A single histidine sits near the middle of this site, and several side chains of the binder gather around it. It lies on a strand of the target, an HPF/RaiA family ribosome-associated protein from Thiohalocapsa, a family best known for binding ribosomes. Every structure and every outcome described here is computed, so read them as model predictions and not as experimental findings.

The target has this sequence: MSVRITGDTLALDRKLNRRINRLAADLGQSAPDQPLDLQARIAEEFDQLRGHRVRCELVATLPGKRQIIVREAQKKAEDAIDAAFGGLRTKLRRLRIRSLSKAGAADDLRATGT

The binder is a small protein of 68 residues, and the starting design reads: SRRNRRALREFLRRLSAMAAAGATEEELFVFFKAYKRWLREQGYPPSVELGVSHLHFGVLEEAERRAN

Here is the predicted structure of the unmutated complex.
Amino acid sequence: MSVRITGDTLALDRKLNRRINRLAADLGQSAPDQPLDLQARIAEEFDQLRGHRVRCELVATLPGKRQIIVREAQKKAEDAIDAAFGGLRTKLRRLRIRSLSKAGAADDLRATGT
Amino acid sequence: SRRNRRALREFLRRLSAMAAAGATEEELFVFFKAYKRWLREQGYPPSVELGVSHLHFGVLEEAERRAN
């Protein structure tokens, strides 16, 4: 797993960098059979309805150039990072379940001769 | 450096004065972005821009605390 952190000057914050790298490492350990590249982009923004926020965008690139994108924004940078990794973990889990379900369905059809 | 610390103090002074004068959160954000751009144009290191971001968070937290 590779991790690249970009964005505005928040991307230089050592505390935020450590948090992103820790969460990425945890993610890689939970799915060691699927190598992925991760880009994390963090920046301050202003939202007309919600005011000042930090946006965290995660782009996970899987084998075969498939991409999963998660975007979260929160008042605090740590919360935006945590929410984005939570969303990414959920999407990766759903992808794995869908893949296992499809494989099982194929085996069932072959076994029954249908 | 002394130049860097002065730039940060000036940002805090101006942003706090704007907040005290009733500037909206959006007006504070516009100033914040302009100040970071000015720092870059003047050749300040990115660590000074990061300091500006931290001060901006501090002013917003204080304003929210006073509103409660």
């Amino acid at each position: 797993m590779s991790v690249r952190i970009t964005g505005d000057t928040l991307a230089l914050d050592r505390k935020l960098n450590r948090r992103i790298n820790r969460l990425a490492a945890d993610l890689g350990q939970s799915a060691p059979d699927q190598p992925l590249d991760l880009q994390a982009r963090i920046a301050e923004e202003f939202d007309q309805l919600r005011g000042h926020r930090v946006r965290c965008e995660l782009v996970a690139t899987l084998p075969g150039k498939r991409q999963i994108i998660v975007r979260e924004a929160q008042k605090k940078a740590e919360d935006a990072i945590d929410a984005a990794f939570g969303g990414l973990r959920t999407k990766l889990r759903r992808l794995r379940i869908r893949s296992l379900s499809k494989a099982g369905a194929a085996d069932d059809l072959r076994a029954t001769g249908t | 450096s002394r130049r860097n610390r002065r730039a940060l103090r000036e940002f805090l002074r101006r942003l706090s004065a704007m907040a005290a004068a009733g500037a909206t959160e959006e007006e504070l954000f516009v100033f914040f972005k302009a100040y970071k751009r000015w720092l870059r144009e003047q050749g300040y290191p990115p660590s000074v821009e990061l300091g500006v971001s931290h001060l901006h968070f501090g002013v917003l937290e204080e304003a929210e605390r006073r509103a409660n």

The histidine is the target's His52. Close by on neighbouring strands are the target's Glu44, Glu45, Phe46 and Val54, so greasy and acidic surfaces lie side by side. A second region, formed by the target's Thr9, Leu10, Leu12 and Asp13, borders the first, and the target's Lys75 lies in a loop at the edge.

The binder meets this surface with two helices. From helix 2, Glu25, Glu26, Phe29, Phe32 and Lys36 reach the target. From helix 3 come Pro46, Glu49, Leu50, Ser53, His54, His56, Phe57, Leu60 and Glu64. Each candidate below changes one binder residue in the best design so far, which we call the reference. At first, the reference is the starting design.

The first candidate carries Phe57Val, on helix 3. In our computational screen, Phe57Val is predicted to weaken binding, and by a large margin. In the reference, Phe57 lies against the target's Glu44, His52 and Val54. For Val57 the model finds no dependable placement. Valine is much smaller than phenylalanine, so it probably cannot cover the same surface. The reference stays as it is.

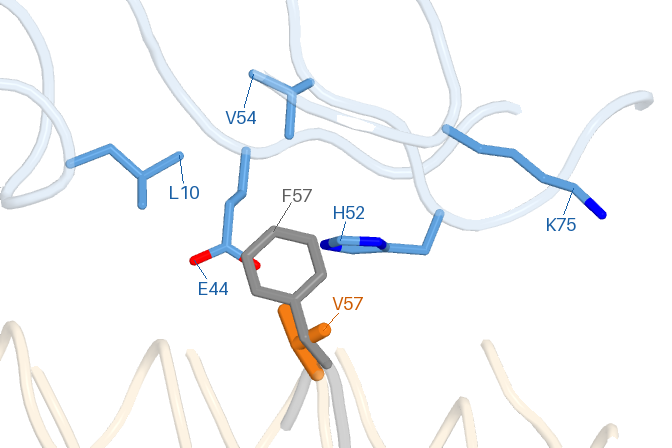
Close-up of Phe57Val, with the old side chain in gray, the new one in orange, and the target's Leu10, Glu44, His52, Val54 and Lys75 in blue. Dashes in these pictures mark polar contacts in a single prediction; the description keeps to bonds found in a majority of the models.

Next comes Glu64Gln, further along helix 3. There is reason to expect that Glu64Gln makes binding to the target weaker, a plain loss in the prediction. Glu64 forms a salt bridge with the target's Lys75, while Gln64 has no placement the model can vouch for. Glutamine is nearly the same size but carries no charge, so the loss likely reflects the missing attraction to lysine. The starting design remains the reference.

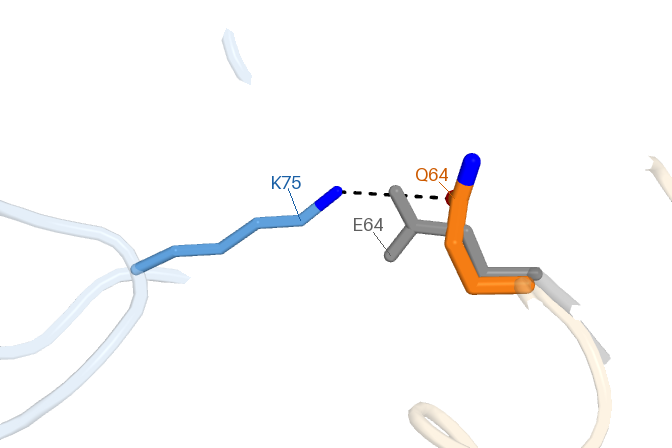
Close-up of Glu64Gln beside the target's Lys75.

Another candidate tests Glu49Leu, also on helix 3. Once Glu49Leu is introduced, the interaction between this binder and the target is predicted to persist essentially unaltered. Glu49 rests against the target's Thr9, and Leu49 does the same. The contact seems to depend little on charge, since an acidic and a greasy side chain serve about equally well. With no clear gain, the substitution is not carried forward.

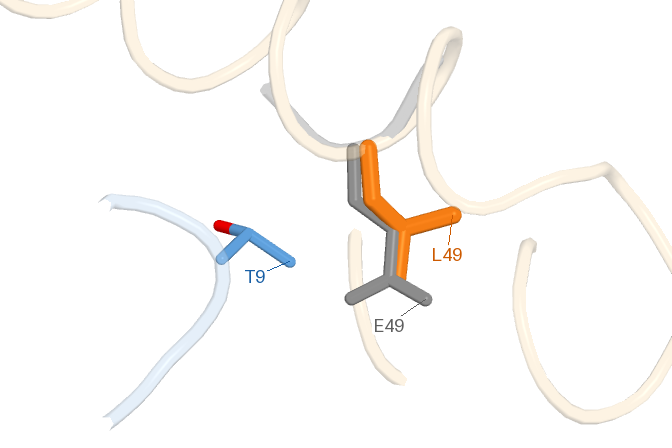
Close-up of Glu49Leu beside the target's Thr9.

Position 57 returns with Phe57Arg. Per the model, Phe57Arg probably lowers affinity for the target, and severely. The phenylalanine's contacts with the target's Glu44, His52 and Val54 give way to an arginine whose position is unresolved. An acidic neighbour might seem to invite a positive charge, but arginine is also strongly polar and probably a poor replacement for a greasy side chain here. Phe57 stays in the reference.

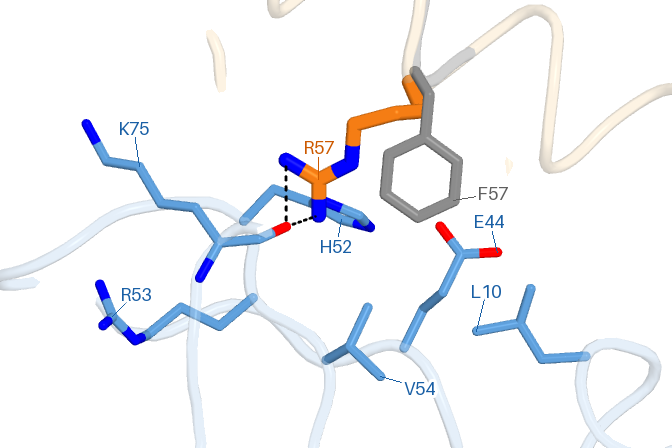
Close-up of Phe57Arg, with the target's Leu10, Glu44, His52, Arg53, Val54 and Lys75.

The next substitution is Leu50Ala, in the part of helix 3 that faces the target's second region. In our computational screen, Leu50Ala is predicted to weaken binding by a wide margin. Leu50 nestles against the target's Leu10 and Asp13, and no trustworthy arrangement emerges for Ala50. Alanine keeps the greasy character but loses most of the bulk, which probably leaves that contact unfilled. The reference is unchanged.

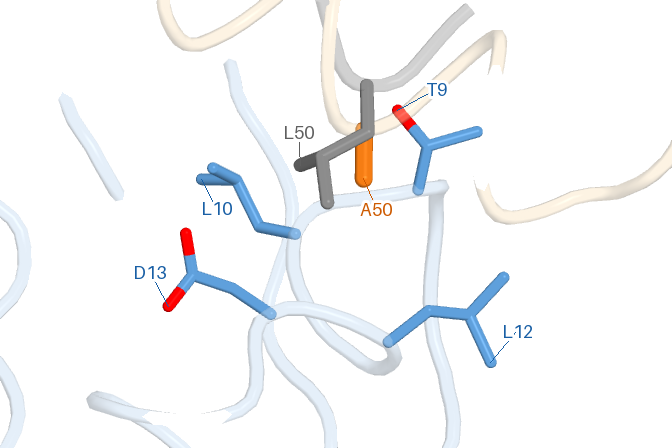
Close-up of Leu50Ala, with the target's Thr9, Leu10, Leu12 and Asp13.

Ser53His follows, one helical turn along from Leu50. There is reason to expect that Ser53His makes binding to the target weaker, again a plain predicted loss. Ser53 makes a hydrogen bond to the target's Glu44, whereas the model cannot place His53 with any assurance. Histidine can also form hydrogen bonds, so its greater size is the likelier problem. Serine is kept.

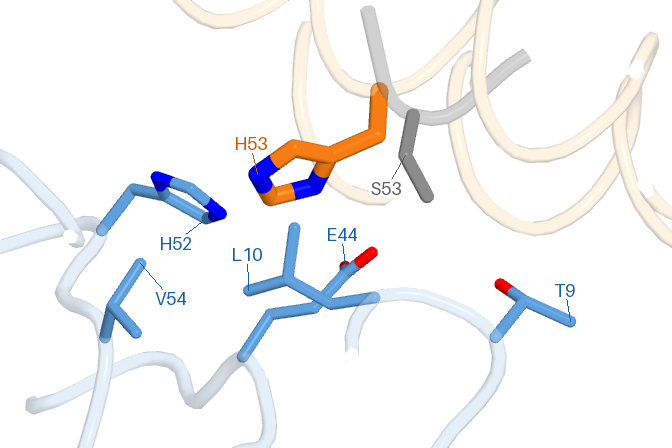
Close-up of Ser53His, with the target's Thr9, Leu10, Glu44, His52 and Val54.

A third candidate at position 57 brings Phe57Met. Once Phe57Met is introduced, the interaction between this binder and the target is predicted to strengthen, a plain gain. Met57 keeps the contacts with the target's Glu44 and His52 but gives up the one with Val54, and elsewhere the binder's Pro46 no longer touches the target's Leu12. The contact list therefore does not explain the improvement. Methionine is long, flexible and greasy, which may suit this spot better than short valine, charged arginine or rigid phenylalanine. Phe57Met is carried forward, and the design containing it becomes the reference.

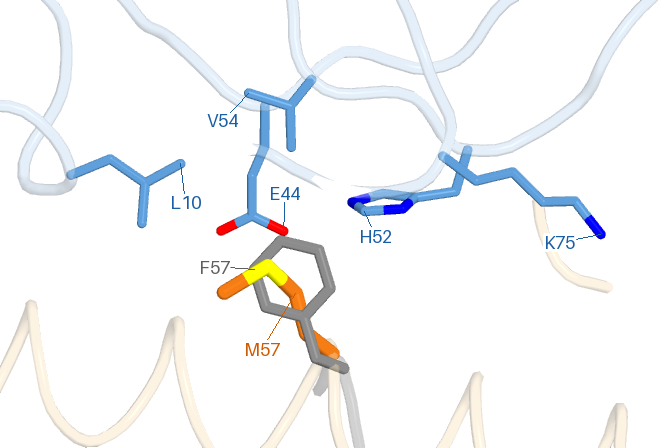
Close-up of Phe57Met, with the target's Leu10, Glu44, His52, Val54 and Lys75.

On helix 2, the next candidate carries Glu26Lys. Per the model, Glu26Lys probably does not alter affinity for the target to any meaningful degree. Glu26 lies over the target's Phe46 and hydrogen-bonds to its Gln48. Lys26 keeps the first contact and loses the second. Both side chains are long enough to lie along the phenylalanine, and the lost hydrogen bond seems to cost little. The reference, with Met57, does not change.

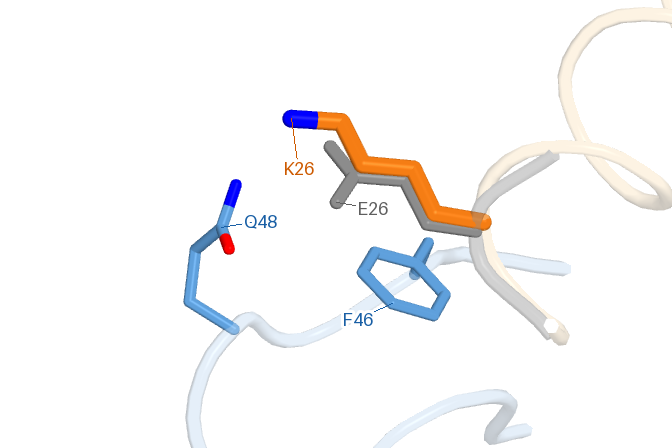
Close-up of Glu26Lys beside the target's Phe46 and Gln48.

Ser53Glu puts an acid on helix 3. In our computational screen, Ser53Glu is predicted to weaken binding, and the drop is large. In the current reference, Ser53 hydrogen-bonds to both Thr9 and Glu44 of the target, while Glu53 is left without a settled position. Glutamate is larger than serine and would bring a negative charge near the target's own glutamate, an unfavourable pairing on both counts. Ser53 remains.

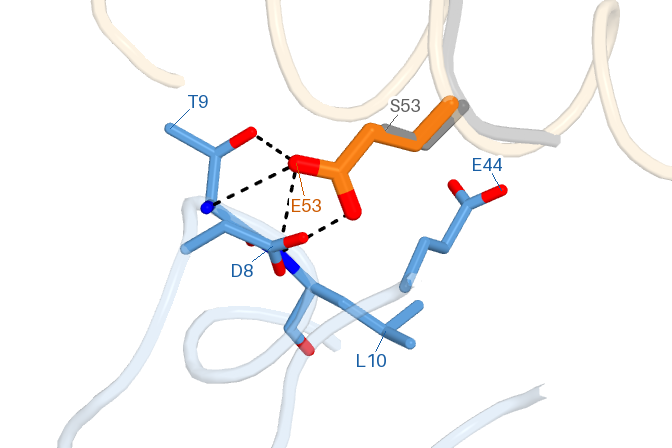
Close-up of Ser53Glu, with the target's Asp8, Thr9, Leu10 and Glu44.

The following candidate makes the substitution His56Phe on helix 3. There is reason to expect that His56Phe makes binding to the target much weaker. His56 hydrogen-bonds to the target's Glu44 and lies against its His52. Phe56 is not placed reliably. Phenylalanine is aromatic too, but it has no polar group in its side chain, so the lost ability to hydrogen-bond is a reasonable suspect. His56 stays in the reference.

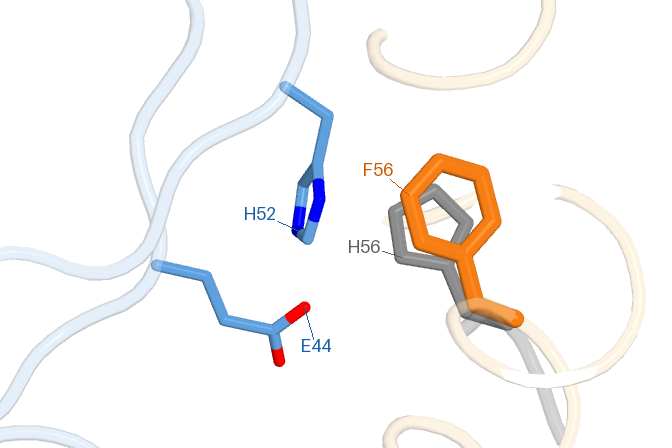
Close-up of His56Phe beside the target's Glu44 and His52.

Glu25Met is tried at the start of the helix 2 contact surface. Once Glu25Met is introduced, the interaction between this binder and the target is predicted to weaken greatly. The side chain of Glu25 hydrogen-bonds to the backbone of the target's His52, and the model offers no convincing position for Met25. Methionine is of similar length but cannot replace the polar end of glutamate, which probably matters here. The substitution is dropped.

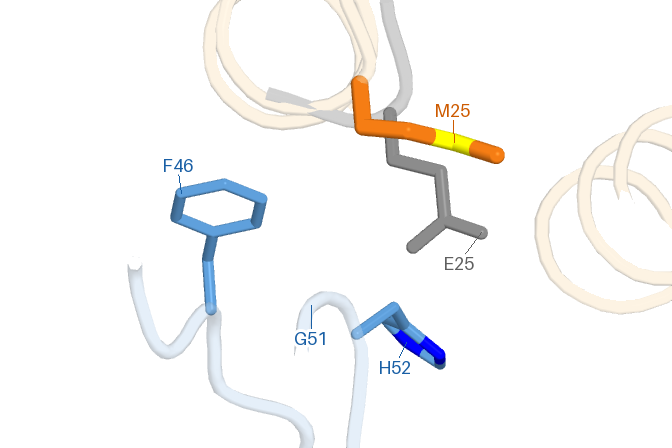
Close-up of Glu25Met, with the target's Phe46, Gly51 and His52.

Ser53Lys tests the opposite charge at a familiar position. Per the model, Ser53Lys probably lowers affinity for the target, and by a large amount. The hydrogen bonds from Ser53 to the target's Thr9 and Glu44 are replaced by a lysine with no clear resting place. Lysine could in principle attract the target's glutamate, yet the prediction falls as it does with histidine and glutamate. What the three share is greater size, so space is the simplest explanation. The reference keeps serine.

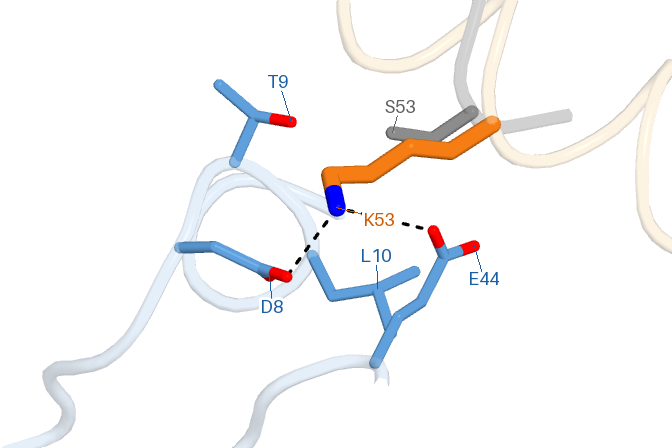
Close-up of Ser53Lys, with the target's Asp8, Thr9, Leu10 and Glu44.

Glu64Leu revisits the far end of helix 3. In our computational screen, Glu64Leu is predicted to weaken binding, a plain loss. The salt bridge between Glu64 and the target's Lys75 disappears, and Leu64 finds no lasting contact of its own. Elsewhere, the binder's Lys36 loses its salt bridge with the target's Asp8. As with glutamine, the new side chain has no charge to offer Lys75, which likely contributes. The reference stands.

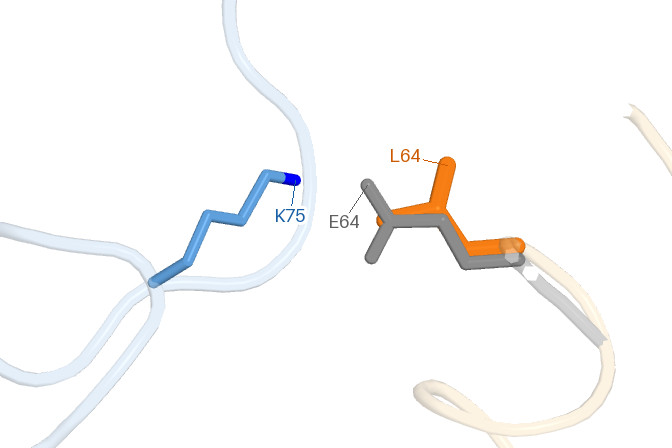
Close-up of Glu64Leu beside the target's Lys75.

Phe32Lys changes the character of a helix 2 position from greasy to positively charged. There is reason to expect that Phe32Lys makes binding to the target much stronger. Phe32 leans on the target's Glu44, while Lys32 forms a salt bridge with it. The binder's Lys36 also gains a salt bridge with Glu44 but gives up the one with Asp8, Phe29 no longer touches Glu44, and Ser53 loses its hydrogen bond to Thr9. Opposite charges attract, so lysine is probably the better partner for this glutamate. Phe32Lys is carried forward, and the reference now holds both Met57 and Lys32.

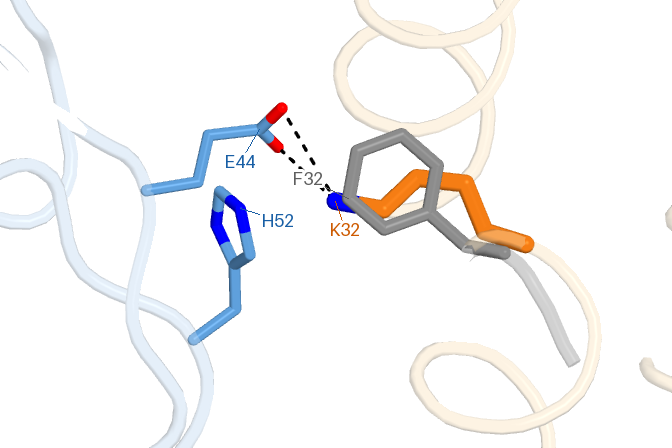
Close-up of Phe32Lys beside the target's Glu44 and His52.

Against this new reference, Leu50Glu is tried on helix 3. Once Leu50Glu is introduced, the interaction between this binder and the target is predicted to weaken greatly. Leu50 sits against the target's Leu10 and Asp13, and Glu50 has no position the model supports. A negative charge is a poor match for a leucine and an aspartate. Leu50 is retained.

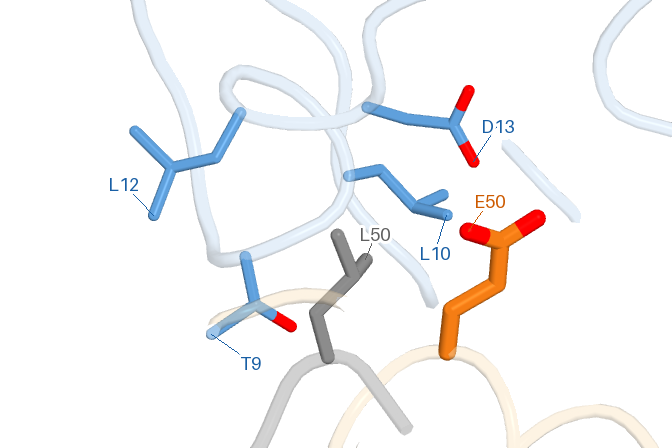
Close-up of Leu50Glu, with the target's Thr9, Leu10, Leu12 and Asp13.

Leu50Lys reverses the charge at the same position. Per the model, Leu50Lys probably lowers affinity for the target, once more by a large amount. The leucine's contacts with the target's Leu10 and Asp13 are not replaced by any well-defined ones from Lys50. Even with an aspartate nearby, a charged side chain seems unable to stand in for a greasy one beside Leu10. The reference does not move.

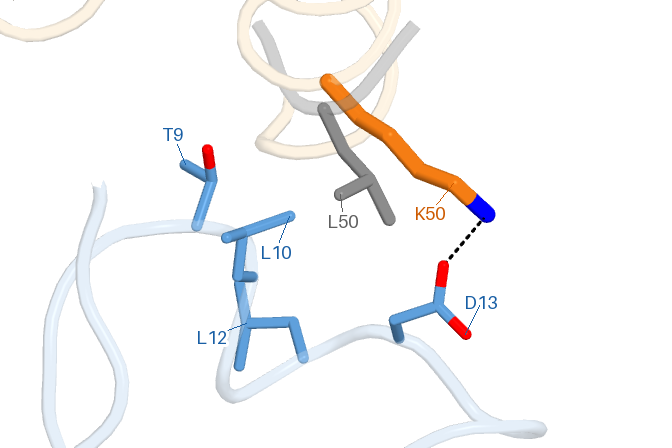
Close-up of Leu50Lys, with the target's Thr9, Leu10, Leu12 and Asp13.

Phe29Arg brings a positive charge to helix 2. In our computational screen, Phe29Arg is predicted to weaken binding severely. Phe29 rests on the target's Glu45, Phe46 and His52, whereas Arg29 cannot be positioned with confidence. Arginine might be drawn to the glutamate, but it probably cannot replace the greasy, aromatic contact with the other two. Phe29 is kept.

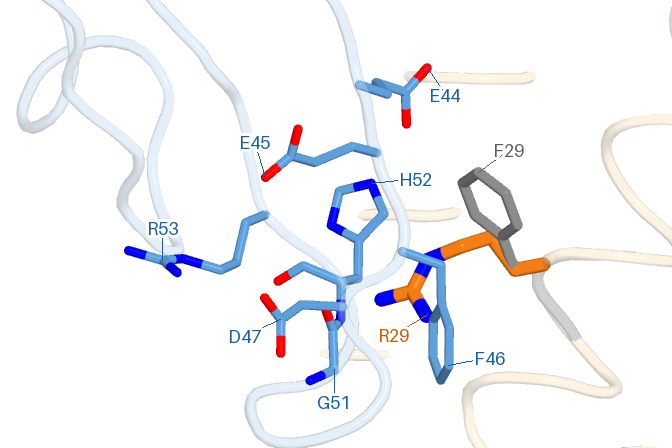
Close-up of Phe29Arg, with the variant laid onto the earlier design's pose and the target's Glu44, Glu45, Phe46, Asp47, Gly51, His52 and Arg53 shown.

The best design overall is therefore the reference with Phe57Met and Phe32Lys, predicted to bind far more strongly than the starting design. Its sequence is: SRRNRRALREFLRRLSAMAAAGATEEELFVFKKAYKRWLREQGYPPSVELGVSHLHMGVLEEAERRAN

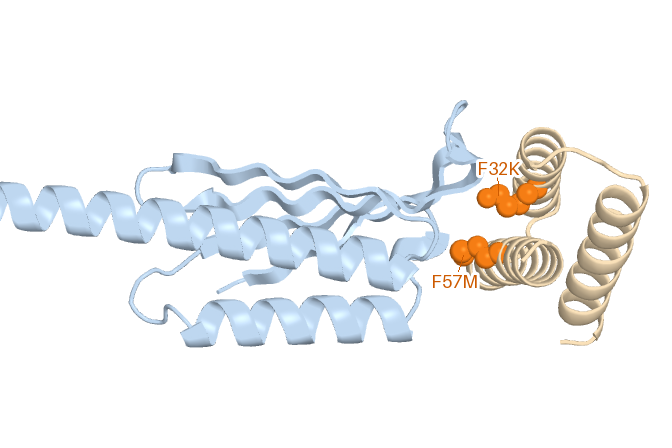
The whole final complex, with the target in pale blue, the binder in pale orange, and the side chains that differ from the start shown as orange spheres.

What does this target want from a binder? Around the target's His52 and Phe46, the predictions favor a greasy surface with polar groups at chosen points. Phe29 should stay aromatic rather than become arginine. Position 57 favors methionine over phenylalanine, and both over valine or arginine, though the contacts do not show why methionine leads. Glu25 is worth keeping for its hydrogen bond to the backbone of His52, and His56 is preferred to phenylalanine.

The target's Glu44 rewards a positive charge, but only from the right place. Lysine at position 32 is strongly favored, while the larger side chains tried at position 53, lysine included, are not. That spot calls for something small and polar, such as serine. Beside the target's Leu10 and Asp13, position 50 needs the full bulk of leucine, and neither alanine nor a charge of either sign will do. At the edge, a negative charge at position 64 suits the target's Lys75.

Positions 26 and 49 are more forgiving, since the one substitution tried at each makes little predicted difference. The general advice the predictions favor is to place charge where it meets an opposite charge without displacing a greasy contact, and to avoid bulk where a small residue already fits.